# Mutations in a nanobody designed against an IS200/IS605 family transposase

The target is a bacterial IS200/IS605 family transposase.

Target sequence: MKYSNDKGSHSIYNLQFHYVACVKYRRKVLTETVSARLKEINLSVAAEVGATIIEQETDRDHIHILFSAKPQIQLSKFINSLKSVSARLLFREFPELKEKLWGGAFWSPSYFLASTGQVTLDVLKRYVENQNAKNL

Starting nanobody (VHH), numbered sequentially along its chain: DVQLVESGGGLVQAGGSLRLSCAASGFSFRISIMYWGRQAPGKGREWVSGIIGGSGDTAYASSVKGRFTISRDNAKNTLYLQMNNLKPEDTALYYCAKIDLSSRGVSYWGQGTQVTVSS

Backbone model:
Amino acid sequence: MKYSNDKGSHSIYNLQFHYVACVKYRRKVLTETVSARLKEINLSVAAEVGATIIEQETDRDHIHILFSAKPQIQLSKFINSLKSVSARLLFREFPELKEKLWGGAFWSPSYFLASTGQVTLDVLKRYVENQNAKNL
Amino acid sequence: DVQLVESGGGLVQAGGSLRLSCAASGFSFRISIMYWGRQAPGKGREWVSGIIGGSGDTAYASSVKGRFTISRDNAKNTLYLQMNNLKPEDTALYYCAKIDLSSRGVSYWGQGTQVTVSS
Repeated sequence: MKYSNDKGSHSIYNLQFHYVACVKYRRKVLTETVSARLKEINLSVAAEVGATIIEQETDRDHIHILFSAKPQIQLSKFINSLKSVSARLLFREFPELKEKLWGGAFWSPSYFLASTGQVTLDVLKRYVENQNAKNL
Repeated sequence: DVQLVESGGGLVQAGGSLRLSCAASGFSFRISIMYWGRQAPGKGREWVSGIIGGSGDTAYASSVKGRFTISRDNAKNTLYLQMNNLKPEDTALYYCAKIDLSSRGVSYWGQGTQVTVSS
């Protein structure tokens, strides 16, 4: 391995990921104000671990984040922090949310995470095959 | 509300070219995962080509690789399919689609645009 003093600023070191998390029970709690605060919290969590958020989009009951990170970052730890920190702070700052999420969980336990390269071959093919069975 | 409107189809002779467009609205286009599919008469839908938000990585079905090129313009919220060296077997209704990762990968489809390739 040549050392790669020739490595470009981002092309070899960073991978990009799609992350999607849904609010527990698909409750539509991500109002404009809650979403703005959620996005701020996520930026802080990403900064702590050296991940870069490229884009965040909310739609009432879920968030979709495109982020980049170096290969050595522990992705499961980062995702756990995104979910736990945001849930704790949002419940504290917006106590009315506990009325809609009275089981104490903000996020659904499952989430989508894949690198952009991992989505190309098998994921797209599966989505089309599943849609042919359902959306005819 | 997700809206996808395809255009650019038509009748073309074999060996010809067409460029399909898909105008998109109601979602964050730049981050989205999108694809073109097609459906020939009496057949199921076939995946043609996809493009991934962020990276811009693309993929193609083997039947169109080397002849078709997917691209997008984030400023115009428009997905494209450049189709070269068209064959009669490319005759189909072509759809653009957006994958909704939050809904177990359900796709939203437009109405489609007809491509007919004569020999």

Every structure and binding outcome below is a computed prediction, and none comes from measurement.

## Step 1. I33→R

The starting nanobody is the first reference. Its CDR1 residue I33, which rests against target H18, becomes arginine. Predicted binding is much weaker, and the mutation is dropped. The variant cannot be placed reliably on the target; a long, charged side chain probably fits poorly where a compact hydrophobic one sits.

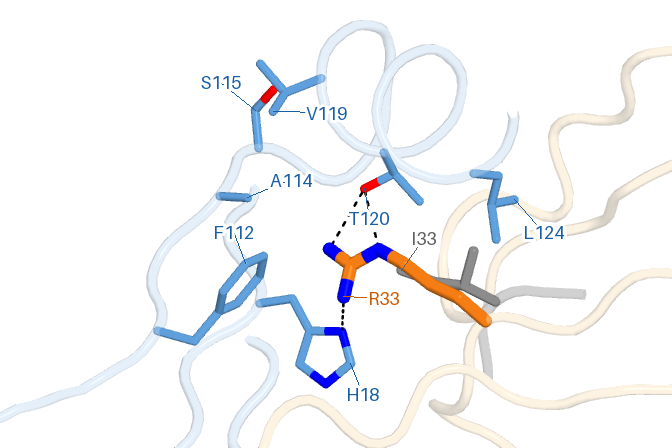
I33→R near target H18, F112 and L124, with the old side chain gray, the new one orange and target residues blue. The close-ups each come from a single predicted structure, whose polar contacts are dashed; the text follows the consensus of the predictions, so the two can differ.

## Step 2. I99→R

Arginine replaces I99, a CDR3 residue in contact with Y127 on a target helix. The result is weaker predicted binding, so isoleucine stays. No dependable pose emerges, but the cost may come from burying a charge against a largely nonpolar surface.

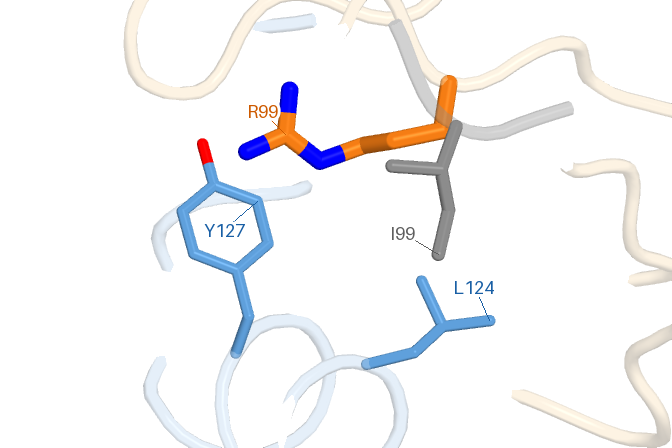
I99→R beside target L124 and Y127.

## Step 3. F27→N

F27 in CDR1, which only grazes target E57, becomes asparagine. Predicted binding is essentially unchanged, and the reference stands. N27 hydrogen-bonds to the backbone of target T58, while binder I31 loses contact with target I65. The gain and loss may offset each other.

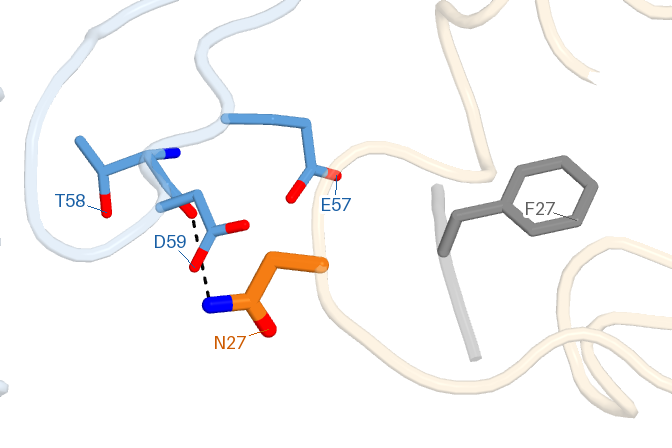
F27→N with target E57, T58 and D59.

## Step 4. S102→A

Alanine replaces CDR3 residue S102, which lies against target H62 and hydrogen-bonds to target R26 through both backbone and side chain. Predicted binding is stronger, and the variant becomes the reference. A102 keeps the backbone bond and the H62 contact, while binder I33 and I99 gain packing with target L124. The hydroxyl appears dispensable, and removing it may let the nanobody settle closer to the helix.

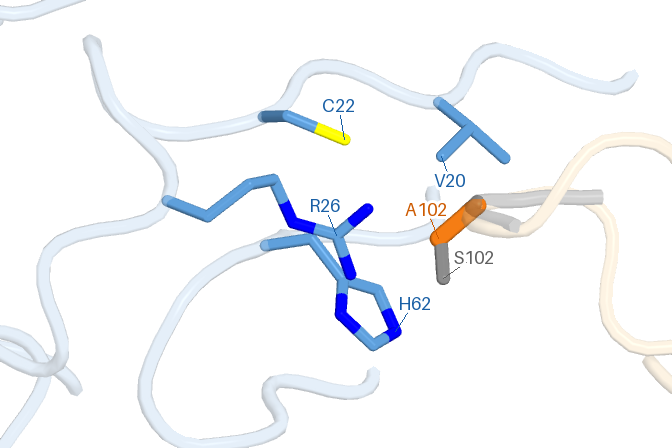
S102→A among target V20, C22, R26 and H62.

## Step 5. G50→R

G50 in CDR2, in marginal contact with target L121, becomes arginine. This gives far weaker predicted binding and is not kept. The bound arrangement is uncertain, though there is plausibly too little room for so large a side chain.

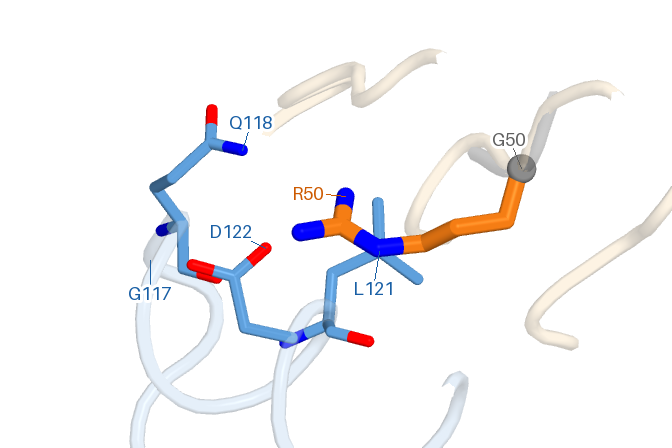
G50→R near target Q118, L121 and D122, with the variant overlaid on the earlier pose.

## Step 6. G50→S, D57→E and A102→G

Three positions change together. In CDR2, G50 lightly touches target L121, and D57 skims target T116, G117, Q118 and L121. In CDR3, A102 contacts target H62 and bonds through its backbone to target R26. The combination is predicted to bind much more weakly and is discarded.

Binder S50 meets target L124, binder I99 regains target Y127, and binder E57 only brushes target T116 and G117. G102 keeps the backbone bond but loses the packing on H62. That loss and glycine's flexibility could contribute, but the three effects cannot be separated.

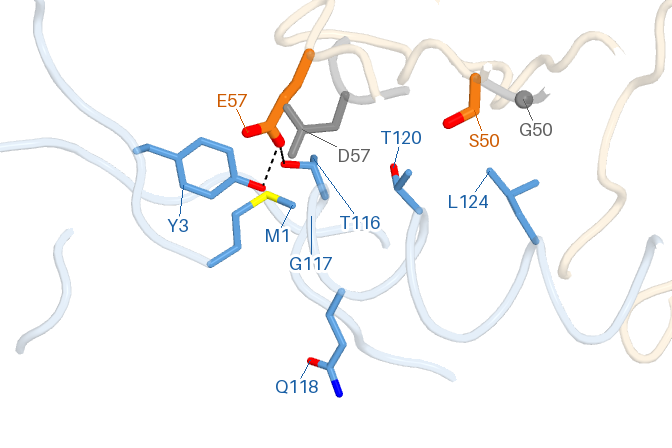
D57→E and G50→S near target T116, G117, Q118 and L124.

## Step 7. L101→W

L101 in CDR3 nestles against V20 and F112 on the target's strands and is changed to tryptophan. With predicted binding much weaker, leucine is retained. The variant has no trustworthy pose. Since both residues are hydrophobic, the size and shape of the indole ring are the likely problem.

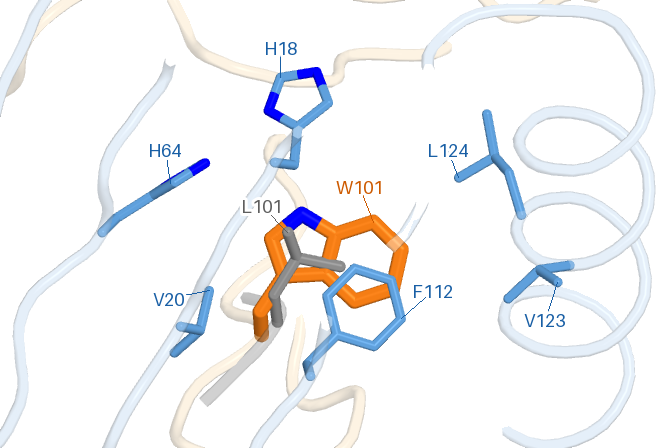
L101→W among target H18, V20, H64 and F112.

## Step 8. G54→S, G56→S and R104→M

Two CDR2 glycines become serine: G54, at the edge of target Q16 and L66, and G56, which has no stable target contact. In CDR3, methionine replaces R104, which grazes target Y127. Predicted binding is weaker, and none of the three is kept.

M104 packs against target Y127 and forms a backbone hydrogen bond to it. Neither serine engages the target, and the backbone bonds from binder G53 to target H18 and binder S55 to target Q16 disappear. The glycines may permit a loop shape that serine disfavors, although no mutation is tested alone.

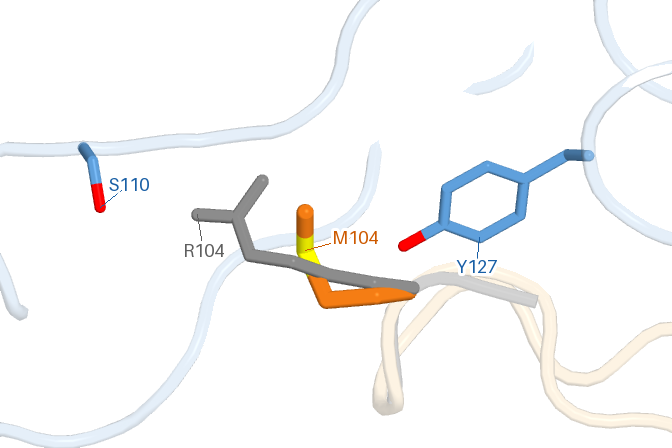
R104→M with target S110 and Y127.

## Step 9. I31→E, I33→H and S103→L

Polar residues replace two CDR1 isoleucines: I31, which packs against target E55, H64, I65 and L66, and I33, which contacts target H18 and L124. S103 in CDR3, barely reaching target R26, becomes leucine. Far weaker predicted binding leaves the reference in place. The new contacts cannot be assigned with confidence. Lost hydrophobic packing and repulsion between binder E31 and target E55 are both possible causes.

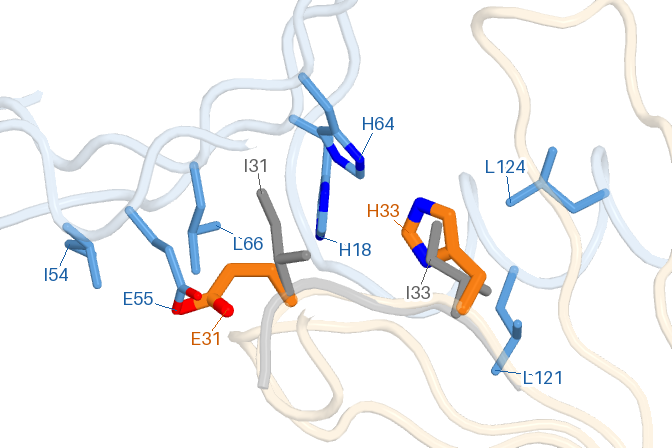
I31→E and I33→H near target H18, E55, H64 and L66, with the variant overlaid on the earlier pose.

## Step 10. S55→G

Glycine replaces CDR2 residue S55, which touches and hydrogen-bonds to target T116 and makes a backbone bond to target Q16. Binding is predicted to be weaker, so serine remains. G55 holds no lasting target contact, and binder G53 loses its bond to target H18. Binder D57 gains a bond to the backbone of target G117, apparently too little to compensate for a less well anchored loop.

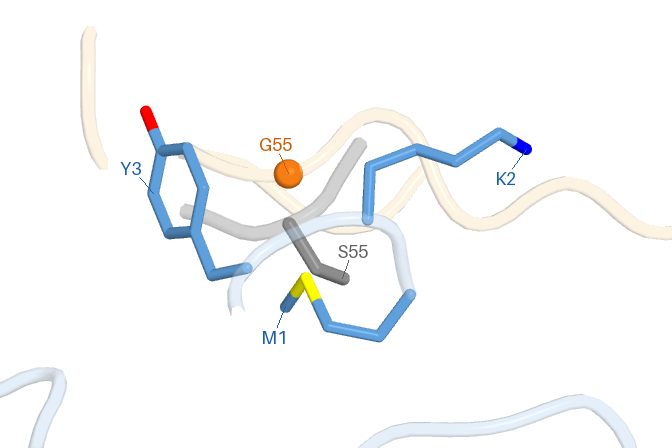
S55→G near target M1, K2 and Y3, with the old binder overlaid on the new pose.

## Step 11. I52→D

I52 in CDR2, packed against target H18, T116 and T120, becomes aspartate. Stronger predicted binding makes this the new reference, which also carries A102. D52 still contacts target H18 and T116, and adds hydrogen bonds to H18 and the backbone of target G117. These polar partners seem to suit a carboxylate well enough to outweigh losing the backbone bonds of binder G53 and S55 and the contact of binder I31 with target I65.

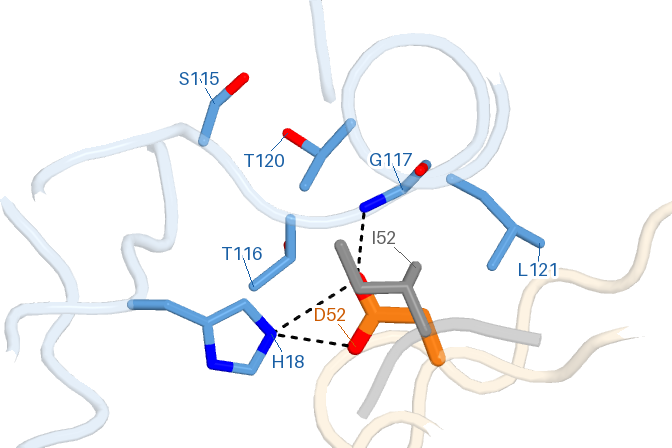
I52→D among target H18, T116, G117 and T120.

## Step 12. S103→R

Arginine replaces CDR3 residue S103, which now has no consistent target contact. Predicted binding stays about level, and the reference is unchanged. R103 lies near the positive charges of target R26 and K28, while binder A102 regains a backbone bond to R26. Any repulsion may be small or balanced by that bond.

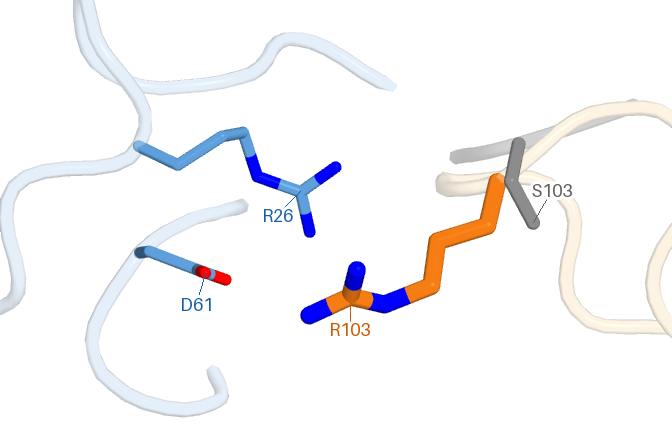
S103→R beside target R26 and D61.

## Step 13. A59→Y

A59 in CDR2 sits against target L121 and becomes tyrosine. The variant shows weaker predicted binding and is set aside. Y59 contacts target T120, L121 and L124 and bonds to the backbone of target G117, but the pose shifts. Binder Y35 and W47 gain target L124 as binder I33 loses it. Binder D52 exchanges its bond to target G117 for one to T120, and binder D57 loses its packing on G117. The ring probably makes its contacts at the expense of a better overall fit.

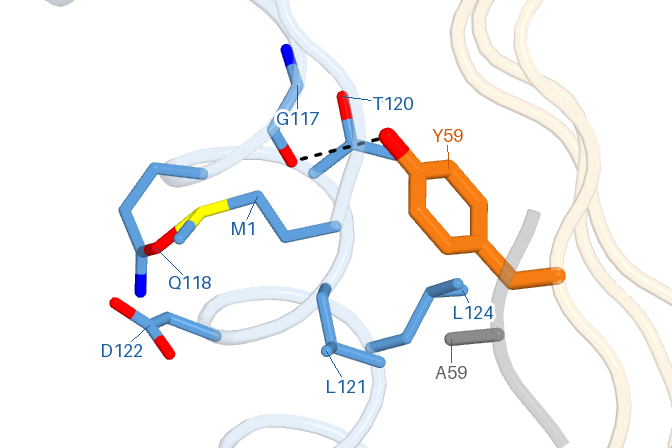
A59→Y with target G117, T120, L121 and L124.

## Step 14. S55→D

Binder S55, now hydrogen-bonded to the backbone of target G117, becomes aspartate. Predicted binding weakens, and the mutation is not adopted. D55 keeps that bond and adds packing and a hydrogen bond with target T116, so the contacts do not explain the result. Crowding of negative charge with binder D52 and D57 is one possibility.

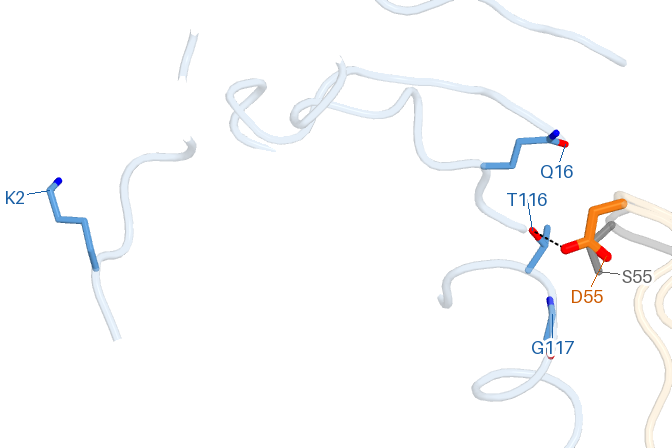
S55→D near target Q16, T116 and G117.

## Step 15. S55→R, S103→R and S107→G

Arginines replace binder S55, bonded to the backbone of target G117, and binder S103, which lacks a stable contact. Glycine replaces CDR3 residue S107, which brushes target V128 and Q131. Predicted binding is stronger, and all three mutations are carried forward.

R55 hydrogen-bonds to the backbone of target N14, packs against target Q16 and bonds to it through its own backbone. R103 lies near the like charge of target R26, and G107 makes no steady contact. Binder S28, I31 and R104 gain packing with target E55, I65 and Y127, respectively, while binder D52 loses packing with target H18. R55 is a plausible contributor, given its contacts and the neutral result for S103→R alone, but its effect is not isolated.

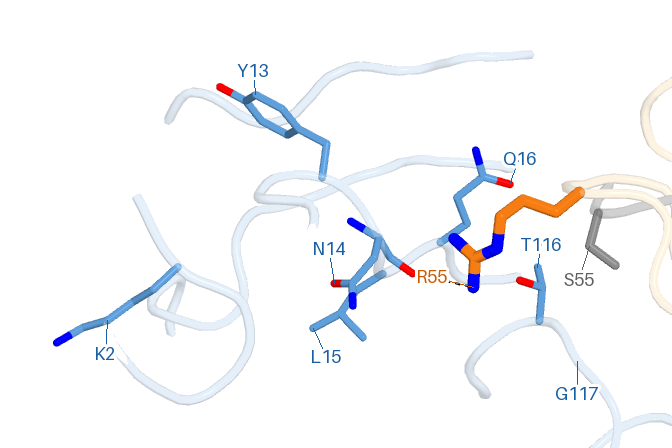
S55→R among target N14, Q16, T116 and G117.

## Final design and target preferences

The best design carries I52→D, S55→R, S102→A, S103→R and S107→G. Its predicted binding is much stronger than the starting nanobody's, and its interface is modelled with moderate confidence.

Final sequence: DVQLVESGGGLVQAGGSLRLSCAASGFSFRISIMYWGRQAPGKGREWVSGIDGGRGDTAYASSVKGRFTISRDNAKNTLYLQMNNLKPEDTALYYCAKIDLARRGVGYWGQGTQVTVSS

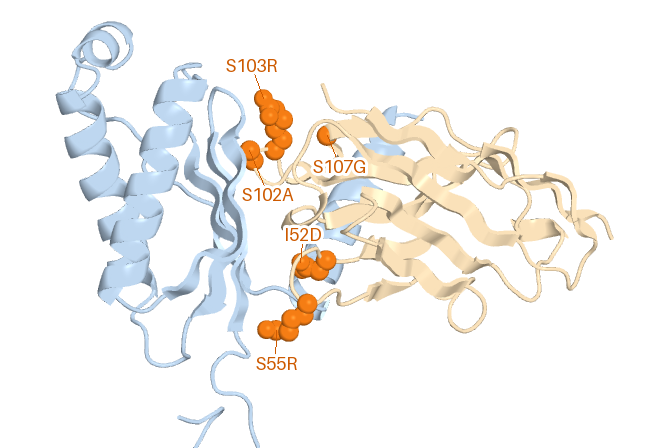
The final complex, with the target pale blue, the binder pale orange and side chains that differ from the start as orange spheres.

The predictions favor a core of medium-sized aliphatic side chains. Binder I31, I33 and L101 cover the target strands around H18, V20, H64, L66 and F112. Binder Y35, W47, A59, I99 and V106 line the target's helical surface from L121 to Q131.

Around this core, they favor aspartate at binder position 52, bonding to target H18 and the G117 backbone, and alanine at 102 against target H62. At 55, serine fares better than glycine or aspartate, and arginine is favored as part of a combination. Positions 27 and 103 tolerate the single mutations tested.

The predictions disfavor arginine at binder positions 33, 50 and 99, and large aromatic rings at 59 and 101. They also suggest caution with polar replacements for the CDR1 isoleucines and with changes to the CDR2 glycines, and they do not reward added contacts that displace the existing fit.